The target was a DUF3006 domain-containing protein: MDGTYTGVVDRIEDGEIAVILLEEDEQVIEQVDIPADRLPEPARTDGGVLSVTLEDSEVVSMEYRPDATRERRESVQEKLDRLSERLSDREE

The starting binder was a nanobody: QLQLVESGGGLVQAGGSLRLSCTASGSTHYMGWFRQGPGKEREFVAVIGWGGRSIYYVDSVKGRFTISRDNAKNTLYLQMNSLKSEDTAVYYCAAAERYYAGLDYWGKGTRVTVSS

Predicted starting complex, target first:
């Protein structure tokens, strides 16, 4: 897997492993796990957005995207509404 | 699979405070609180993202309740101040493992009773 992708920091497990989800056309296509200390510090947050460059399926570079991070945070209310709708359907 | 256990419910007088906890058996992206009062449907209370920056509350609790989490302990908190009788409910912890997932994991709930 080669190329540059949009990556979203989903979480950091045990304070050590960053779980980054790669997106294409606003869909998650792959997951990469890296040591958290490889992340640019501003990206160590929920919803942090990166440009992630892969060579032979290995992460070779990452760049924090502050504007994309801000835009994604602005859409969190829509995700909250969808999560609430899923709950209501299950409760019935 | 991911398990959620709430604690901290009890009987409290109106105007009082109570702190709820929820421990998860693993890491999560979203965690949140919901509640179901007598004869009512379950309603959203608050949700917090993994990094603590994405925080949302239902209007009726803003300024009185504070959601927080401690990722080292996989634990979610709800600090409830200035409690009112309408806050009486069973409070449920819920979680989504990933930012795109639904709230698929739920605890059994903890009861909060606010007396006048």
């Amino acid at each position: 897997m080669d190329g540059t992708y949009t990556g979203v920091v989903d979480r950091i497990e045990d304070g050590e492993i960053a779980v980054i989800l790669l997106e294409e056309d606003e869909q998650v296509i792959e997951q990469v796990d890296i040591p958290a200390d490889r992340l640019p510090e501003p990206a160590r947050t929920d919803g942090g957005v990166l440009s992630v460059t892969l060579e032979d399926s290995e992460v070779v570079s990452m760049e924090y995207r502050p504007d994309a991070t801000r835009e994604r945070r602005e859409s969190v209310q829509e995700k909250l509404d969808r999560l609430s709708e899923r709950l209501s359907d299950r409760e019935e | 699979q991911l398990q959620l256990v709430e604690s901290g419910g009890g009987l409290v007088q109106a105007g009082g405070s109570l702190r709820l906890s929820c421990t998860a058996s693993g890491s999560t992206h979203y965690m949140g609180w919901f509640r179901q009062g007598p004869g009512k449907e379950r309603e959203f209370v608050a949700v917090i993202g993994w990094g603590g920056r994405s925080i949302y509350y239902v209007d009726s609790v803003k300024g009185r309740f504070t959601i927080s989490r401690d990722n080292a302990k996989n634990t979610l908190y709800l600090q409830m101040n200035s409690l009112k009788s309408e806050d009486t409910a069973v409070y449920y912890c819920a979680a989504a493992e990933r930012y795109y997932a639904g709230l698929d994991y739920w605890g059994k709930g903890t009861r909060v009773t606010v007396s006048s």

The site had two main parts. The target's strands offered hydrophobic Val8, Leu21 and Val28 beside charged Asp10, Arg11 and Glu23. A helical stretch offered Val76, Leu80 and Leu83 beside polar Gln77 and Asp81, and acidic Asp46 sat in a loop. Numbering is sequential along each chain, not by an antibody scheme.

All structures and outcomes here were computed, and none was measured. The starting binder had no reliable placement on the target.

The first mutant changed tyrosine 56 to arginine, at the edge of CDR2, and arginine 98 to tyrosine, in CDR3. The thing to know about this pair is that it greatly strengthened the predicted interaction. The binder now settled into place, with Arg56 hydrogen-bonding to target Gln77, lying against Leu80 and forming a salt bridge with Asp81. Binder Tyr98 covered target Asp10, Leu21 and Val28, a largely hydrophobic patch suited to a ring. This became the best design so far.

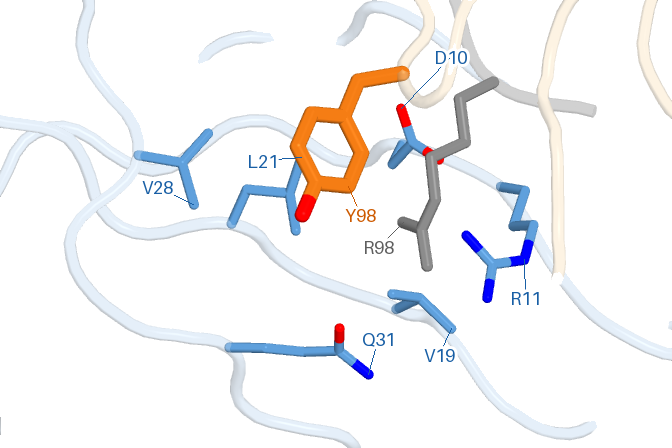
Arginine 98 (gray) to tyrosine (orange), with target residues including Asp10, Leu21 and Val28 in blue. Throughout, dashed lines are the polar contacts of just the one model drawn; the text follows the consensus of the predictions, so the two can differ.

Changing serine 27 to asparagine and tyrosine 98 to arginine was expected to lower affinity sharply. No dependable pose remained, and neither mutation was kept. Binder Ser27 had only grazed target Arg11, so losing the ring at 98 seemed the likelier cause, though it was not tested alone.

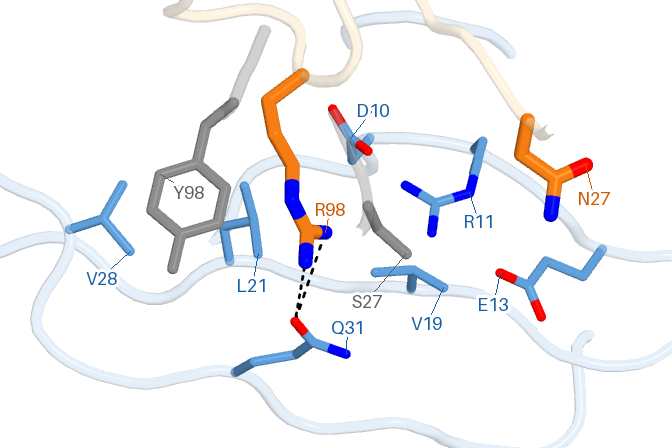
Tyrosine 98 to arginine and serine 27 to asparagine, with target Arg11, Leu21 and Val28.

Modeled next were tyrosine 30 to phenylalanine, arginine 53 to leucine and tyrosine 99 to arginine, which appeared to impair binding severely. The placement became uncertain. Binder Arg53 had paired with target Asp46, a salt bridge leucine cannot make, while both tyrosines had rested against target Val76.

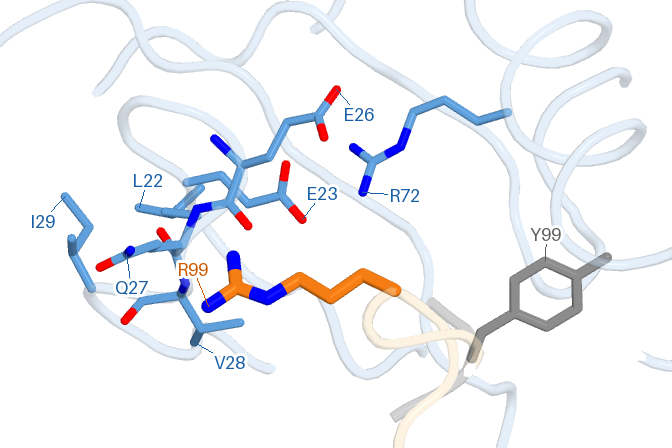
Tyrosine 99 to arginine, overlaid on the earlier pose, with target Glu23, Val28 and Arg72.

Scoring tyrosine 30 to phenylalanine alone suggested much poorer binding. This CDR1 ring moved from target Val76 and Leu80 to Lys79, Leu80 and Leu83 as the pose shifted, and binder His29 lost its hydrogen bond to target Asp46. The missing hydroxyl had shown no bond of its own, so the contacts did not explain why it mattered.

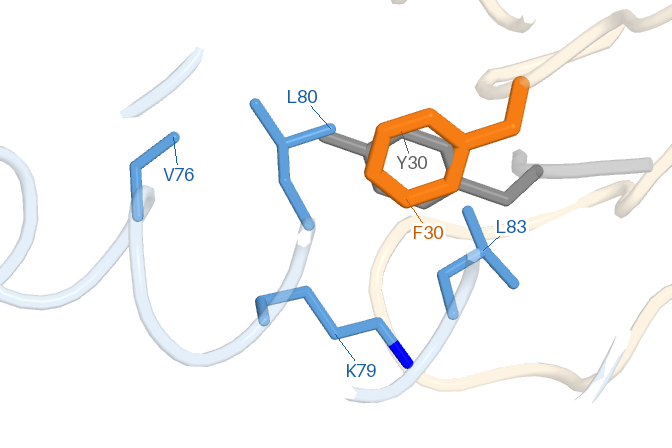
Tyrosine 30 to phenylalanine, with target Val76, Lys79, Leu80 and Leu83.

With histidine 29 to arginine and arginine 56 to leucine, the modeled binder held the target far less firmly. It had no clear pose. Binder His29 had hydrogen-bonded to target Asp46 and the Asp10 backbone, a geometry the longer arginine might not match. Leucine at 56 could supply no polar side-chain bonds.

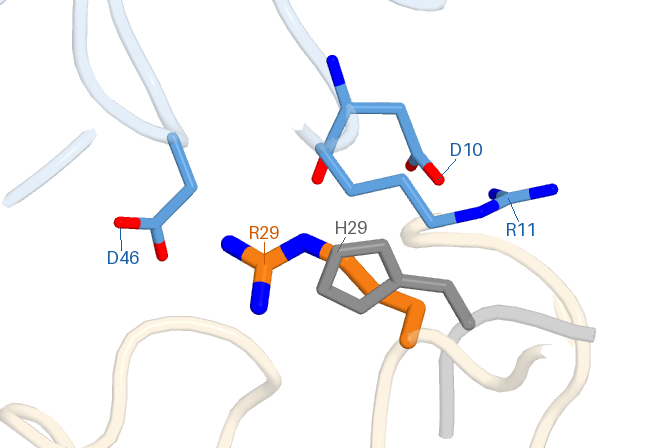
Histidine 29 to arginine, with target Asp10, Arg11 and Asp46.

The point about tyrosine 30 to arginine, arginine 56 to tyrosine and tyrosine 100 to isoleucine is that together they greatly weakened the predicted interaction. Binder Tyr100 had nestled among target Val8, Gly47, Arg72 and Val76, whereas isoleucine made only a backbone hydrogen bond to target Lys79. Position 30 also lost target Val76, and position 56 lost its salt bridge.

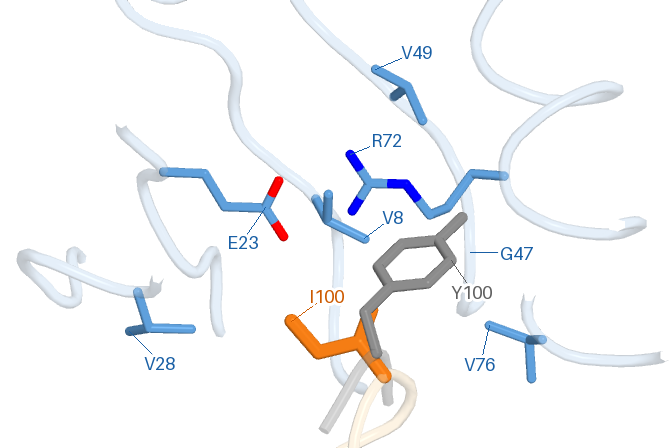
Tyrosine 100 to isoleucine, with target Val8, Gly47, Arg72 and Val76.

Mutating histidine 29 to phenylalanine and glycine 102 to glutamate was expected to reduce affinity steeply. The binder could not be placed reliably. Phenylalanine lacked histidine's hydrogen-bonding nitrogens. Binder Gly102 had made no lasting contact, but replacing it may have strained CDR3.

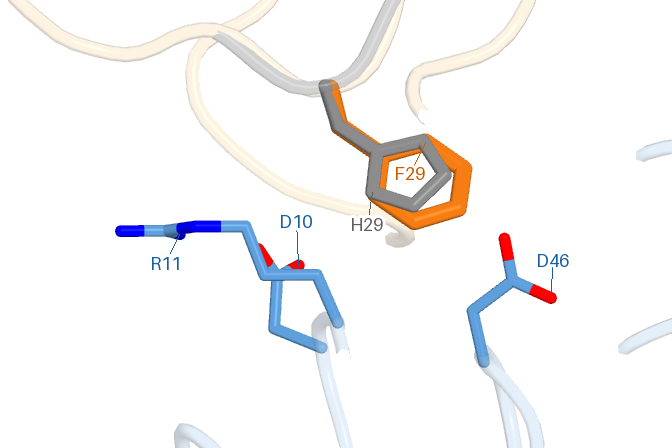
Histidine 29 to phenylalanine, overlaid on the earlier pose, with target Asp10, Arg11 and Asp46.

The next mutation modeled was arginine 56 to glutamine, and it appeared to enhance binding. Glutamine stayed against target Leu80 but gave up the bonds to Gln77 and Asp81. These contacts did not explain the gain, though the salt bridge was evidently dispensable here. This mutant became the best design so far.

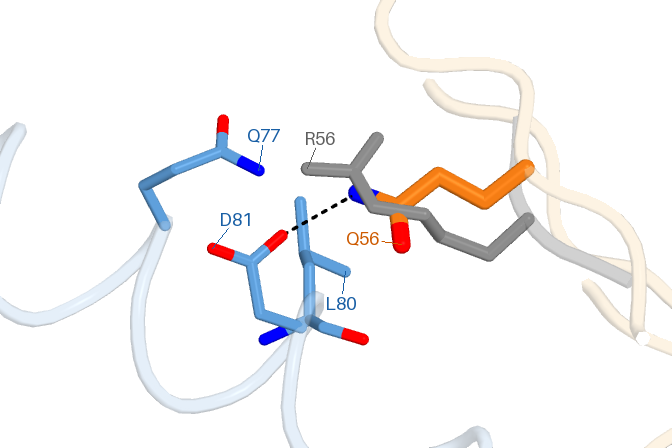
Arginine 56 to glutamine, with target Gln77, Leu80 and Asp81.

Scoring tryptophan 50 to arginine, tyrosine 99 to arginine and tyrosine 100 to proline suggested far poorer binding. Three aromatic side chains went at once, and no settled pose emerged. Binder Trp50 had lain against target Arg11 and bonded to the Ile12 backbone, so an arginine there might be repelled. Binder Tyr99 had gripped target Asp10, and proline could distort that loop.

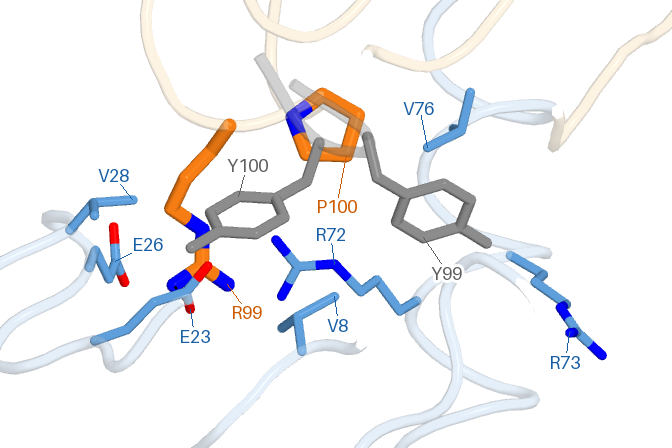
Tyrosine 100 to proline and tyrosine 99 to arginine, with target Val8, Glu23, Val28 and Val76.

With serine 54 to aspartate, glutamine 56 to arginine and leucine 103 to phenylalanine, the binder was predicted to hold the target more firmly. Serine had only brushed target Leu80, whereas aspartate packed against it and hydrogen-bonded to target Gln77, despite the like charge of target Asp46 nearby. Arginine regained its bonds to target Gln77 and Asp81, and phenylalanine took over leucine's contact with target Leu83. No single mutation could be credited, and all three entered the best design so far.

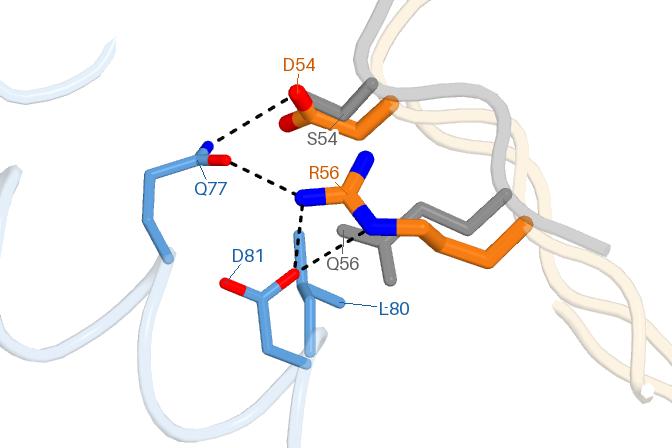
Glutamine 56 to arginine and serine 54 to aspartate, with target Gln77, Leu80 and Asp81.

The thing to note about histidine 29 to lysine, aspartate 54 to tyrosine and tyrosine 100 to alanine is that they severely weakened the computed interaction. The pose became unreliable. Each replaced residue had made hydrogen bonds, and alanine was too small to span target Val8, Leu21 and Val28 as tyrosine had.

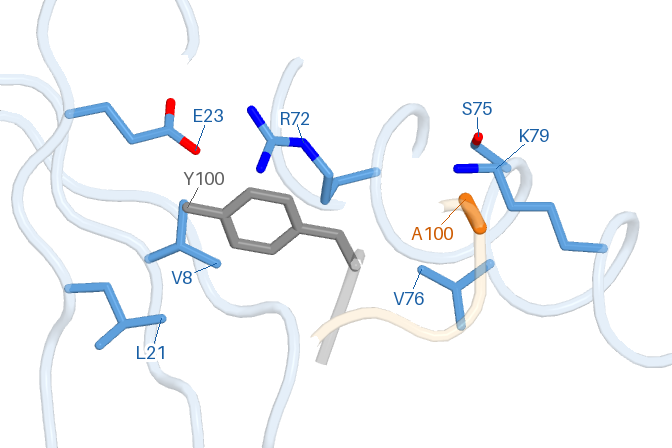
Tyrosine 100 to alanine, overlaid on the earlier pose, with target Val8, Leu21, Glu23 and Arg72.

Changing tyrosine 30 to leucine, tryptophan 50 to glutamine and tyrosine 98 to threonine was expected to lower affinity greatly. No convincing complex formed. The smaller side chains probably could not replace one ring on the target's helix and two on its strands.

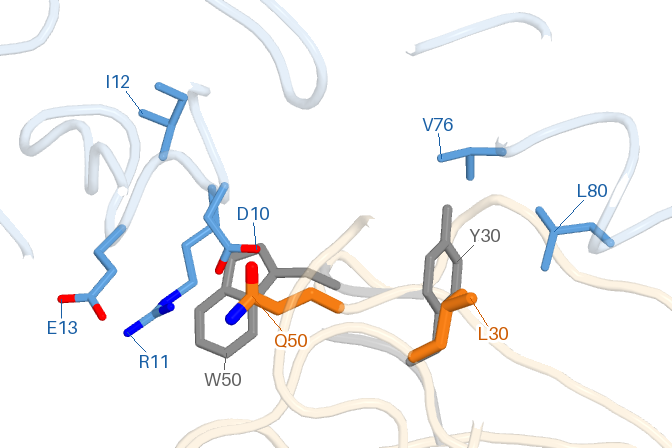
Tryptophan 50 to glutamine and tyrosine 30 to leucine, overlaid on the earlier pose, with target Arg11, Ile12, Val76 and Leu80.

Modeled on its own, arginine 56 to tyrosine appeared to impair binding badly. The ring touched target Leu80 but bonded to neither Gln77 nor Asp81. Binder Asp54 also lost its bond to target Gln77, and binder Phe44 left target Ser84. Since glutamine had done well without the salt bridge, the rigid ring may have acted by disturbing its neighbors.

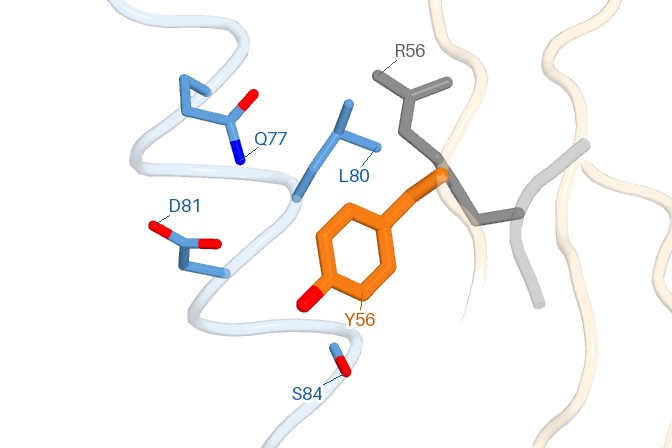
Arginine 56 to tyrosine, with target Gln77, Leu80, Asp81 and Ser84.

Scoring aspartate 54 to serine with phenylalanine 103 to methionine suggested much poorer binding. The mutant lacked a trustworthy pose. Serine had served in earlier well-placed designs, which cast suspicion on flexible methionine as a partner for target Leu83, but the two mutations were not separated.

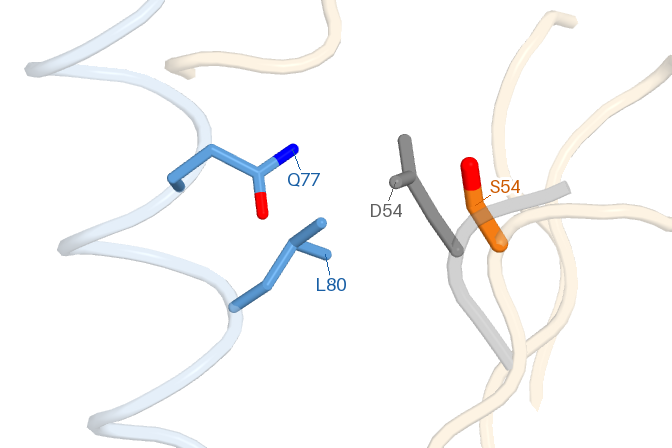
Aspartate 54 to serine, overlaid on the earlier pose, with target Gln77 and Leu80.

With tryptophan 50 to aspartate, aspartate 54 to methionine and arginine 56 to leucine, the modeled binder held the target much less firmly. Its position was unresolved, plausibly because it had lost both the ring against target Arg11 and the polar groups serving target Gln77.

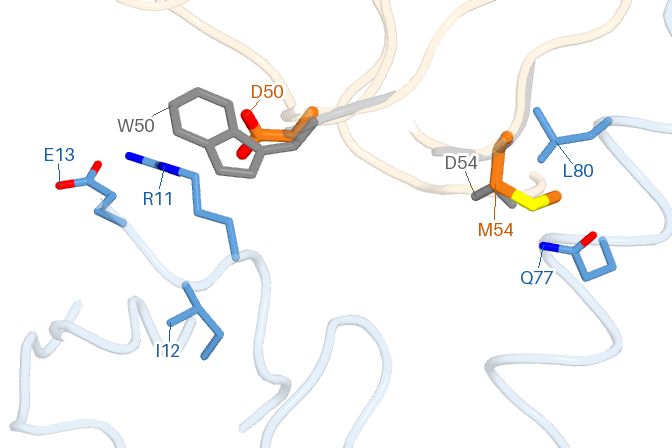
Tryptophan 50 to aspartate and aspartate 54 to methionine, overlaid on the earlier pose, with target Arg11, Ile12, Gln77 and Leu80.

The point about arginine 56 to tyrosine with tyrosine 100 to glycine is that the predicted interaction weakened greatly. Glycine kept no stable contact, and the pose shifted. Binder Tyr56 lay along target Arg73, Val76, Gln77 and Leu80, but binder His29 lost target Asp46 and binder Tyr30 lost target Leu80. More packing at one position did not make a better interface.

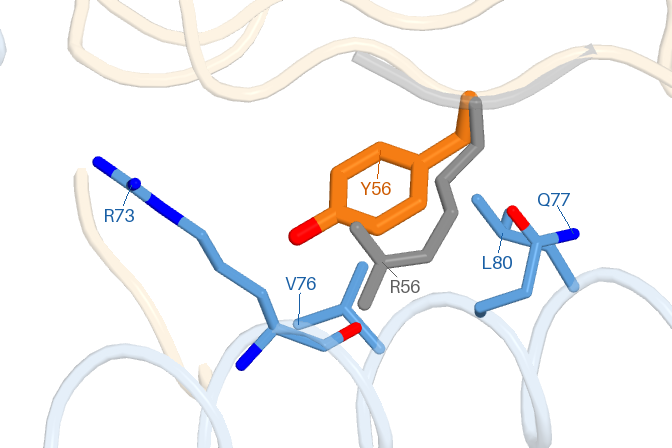
Arginine 56 to tyrosine, with the old binder overlaid on the new pose, beside target Arg73, Val76, Gln77 and Leu80.

Mutating tyrosine 30 to methionine and tyrosine 98 to lysine was expected to cut affinity sharply. The binder found no definite placement. Flexible chains replaced two rings, and lysine's charge probably suited target Leu21 and Val28 poorly.

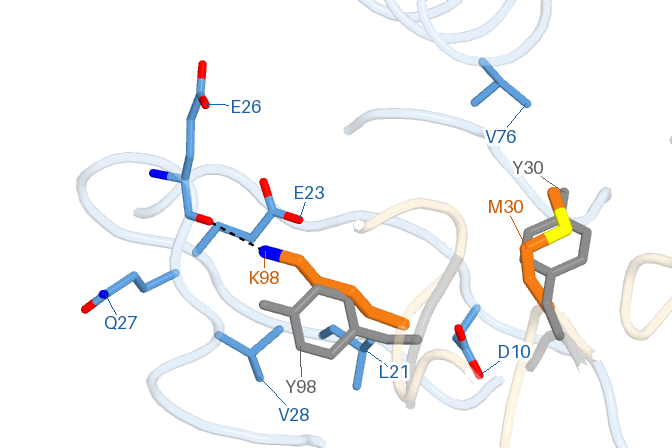
Tyrosine 98 to lysine and tyrosine 30 to methionine, with target Leu21, Val28 and Val76.

Modeled together, tyrosine 30 to arginine and tyrosine 100 to glycine appeared to impair binding severely. Arginine only skimmed target Val76 and Leu80, while glycine gave up the strand packing and the hydrogen bond to target Glu23. Binder Trp50 also lost its bond to the backbone of target Ile12, so both parts of the site seemed to loosen.

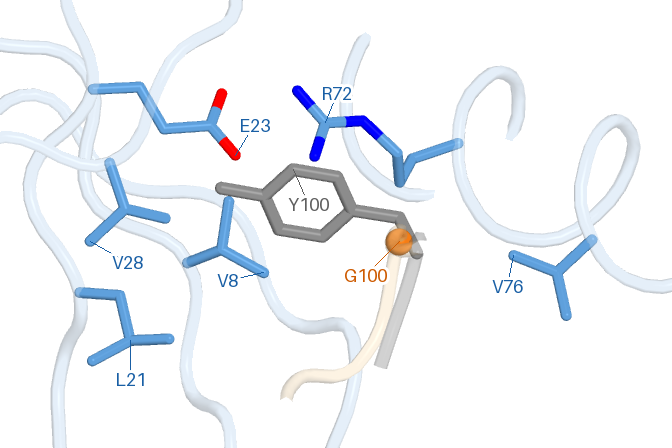
Tyrosine 100 to glycine, with target Val8, Leu21, Glu23 and Val28.

The best design overall carried serine 54 to aspartate, tyrosine 56 to arginine, arginine 98 to tyrosine and leucine 103 to phenylalanine. It had a confidently modeled interface and far better predicted binding than the start.

Its sequence was: QLQLVESGGGLVQAGGSLRLSCTASGSTHYMGWFRQGPGKEREFVAVIGWGGRDIRYVDSVKGRFTISRDNAKNTLYLQMNSLKSEDTAVYYCAAAEYYYAGFDYWGKGTRVTVSS

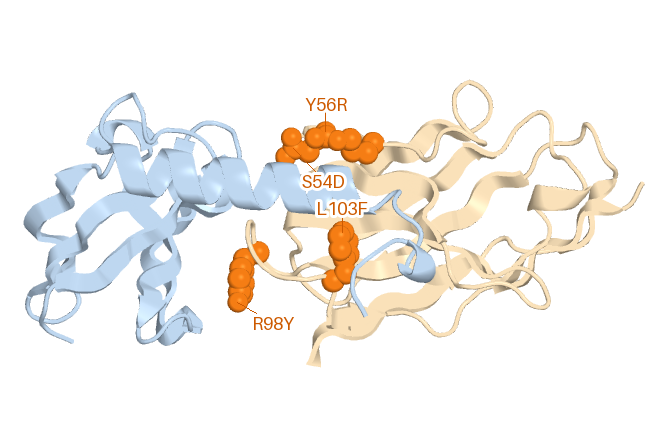
The final complex, with the target pale blue, the binder pale orange and side chains that differ from the start as orange spheres.

For this target, the predictions favored aromatic cover on both parts of the site. On the strands, binder Tyr98 and Tyr100 covered target Leu21 and Val28, and binder Trp50 met target Arg11. Binder Tyr99 spanned target Asp10 and Val76. On the helix, binder Tyr30 and Phe103, with Phe34, Phe44 and Val47, covered the target's Val76, Leu80 and Leu83.

Around this packing they favored polar partners: binder His29 and Arg53 for target Asp46, and binder Asp54 for target Gln77. Position 56 suited arginine or glutamine, the latter tried only alongside binder Ser54 and Leu103. The clearest things to avoid were phenylalanine at 30 and tyrosine at 56, each tested alone. Combined mutations also argued against replacing binder His29 or trading the interface rings for small, flexible or charged side chains.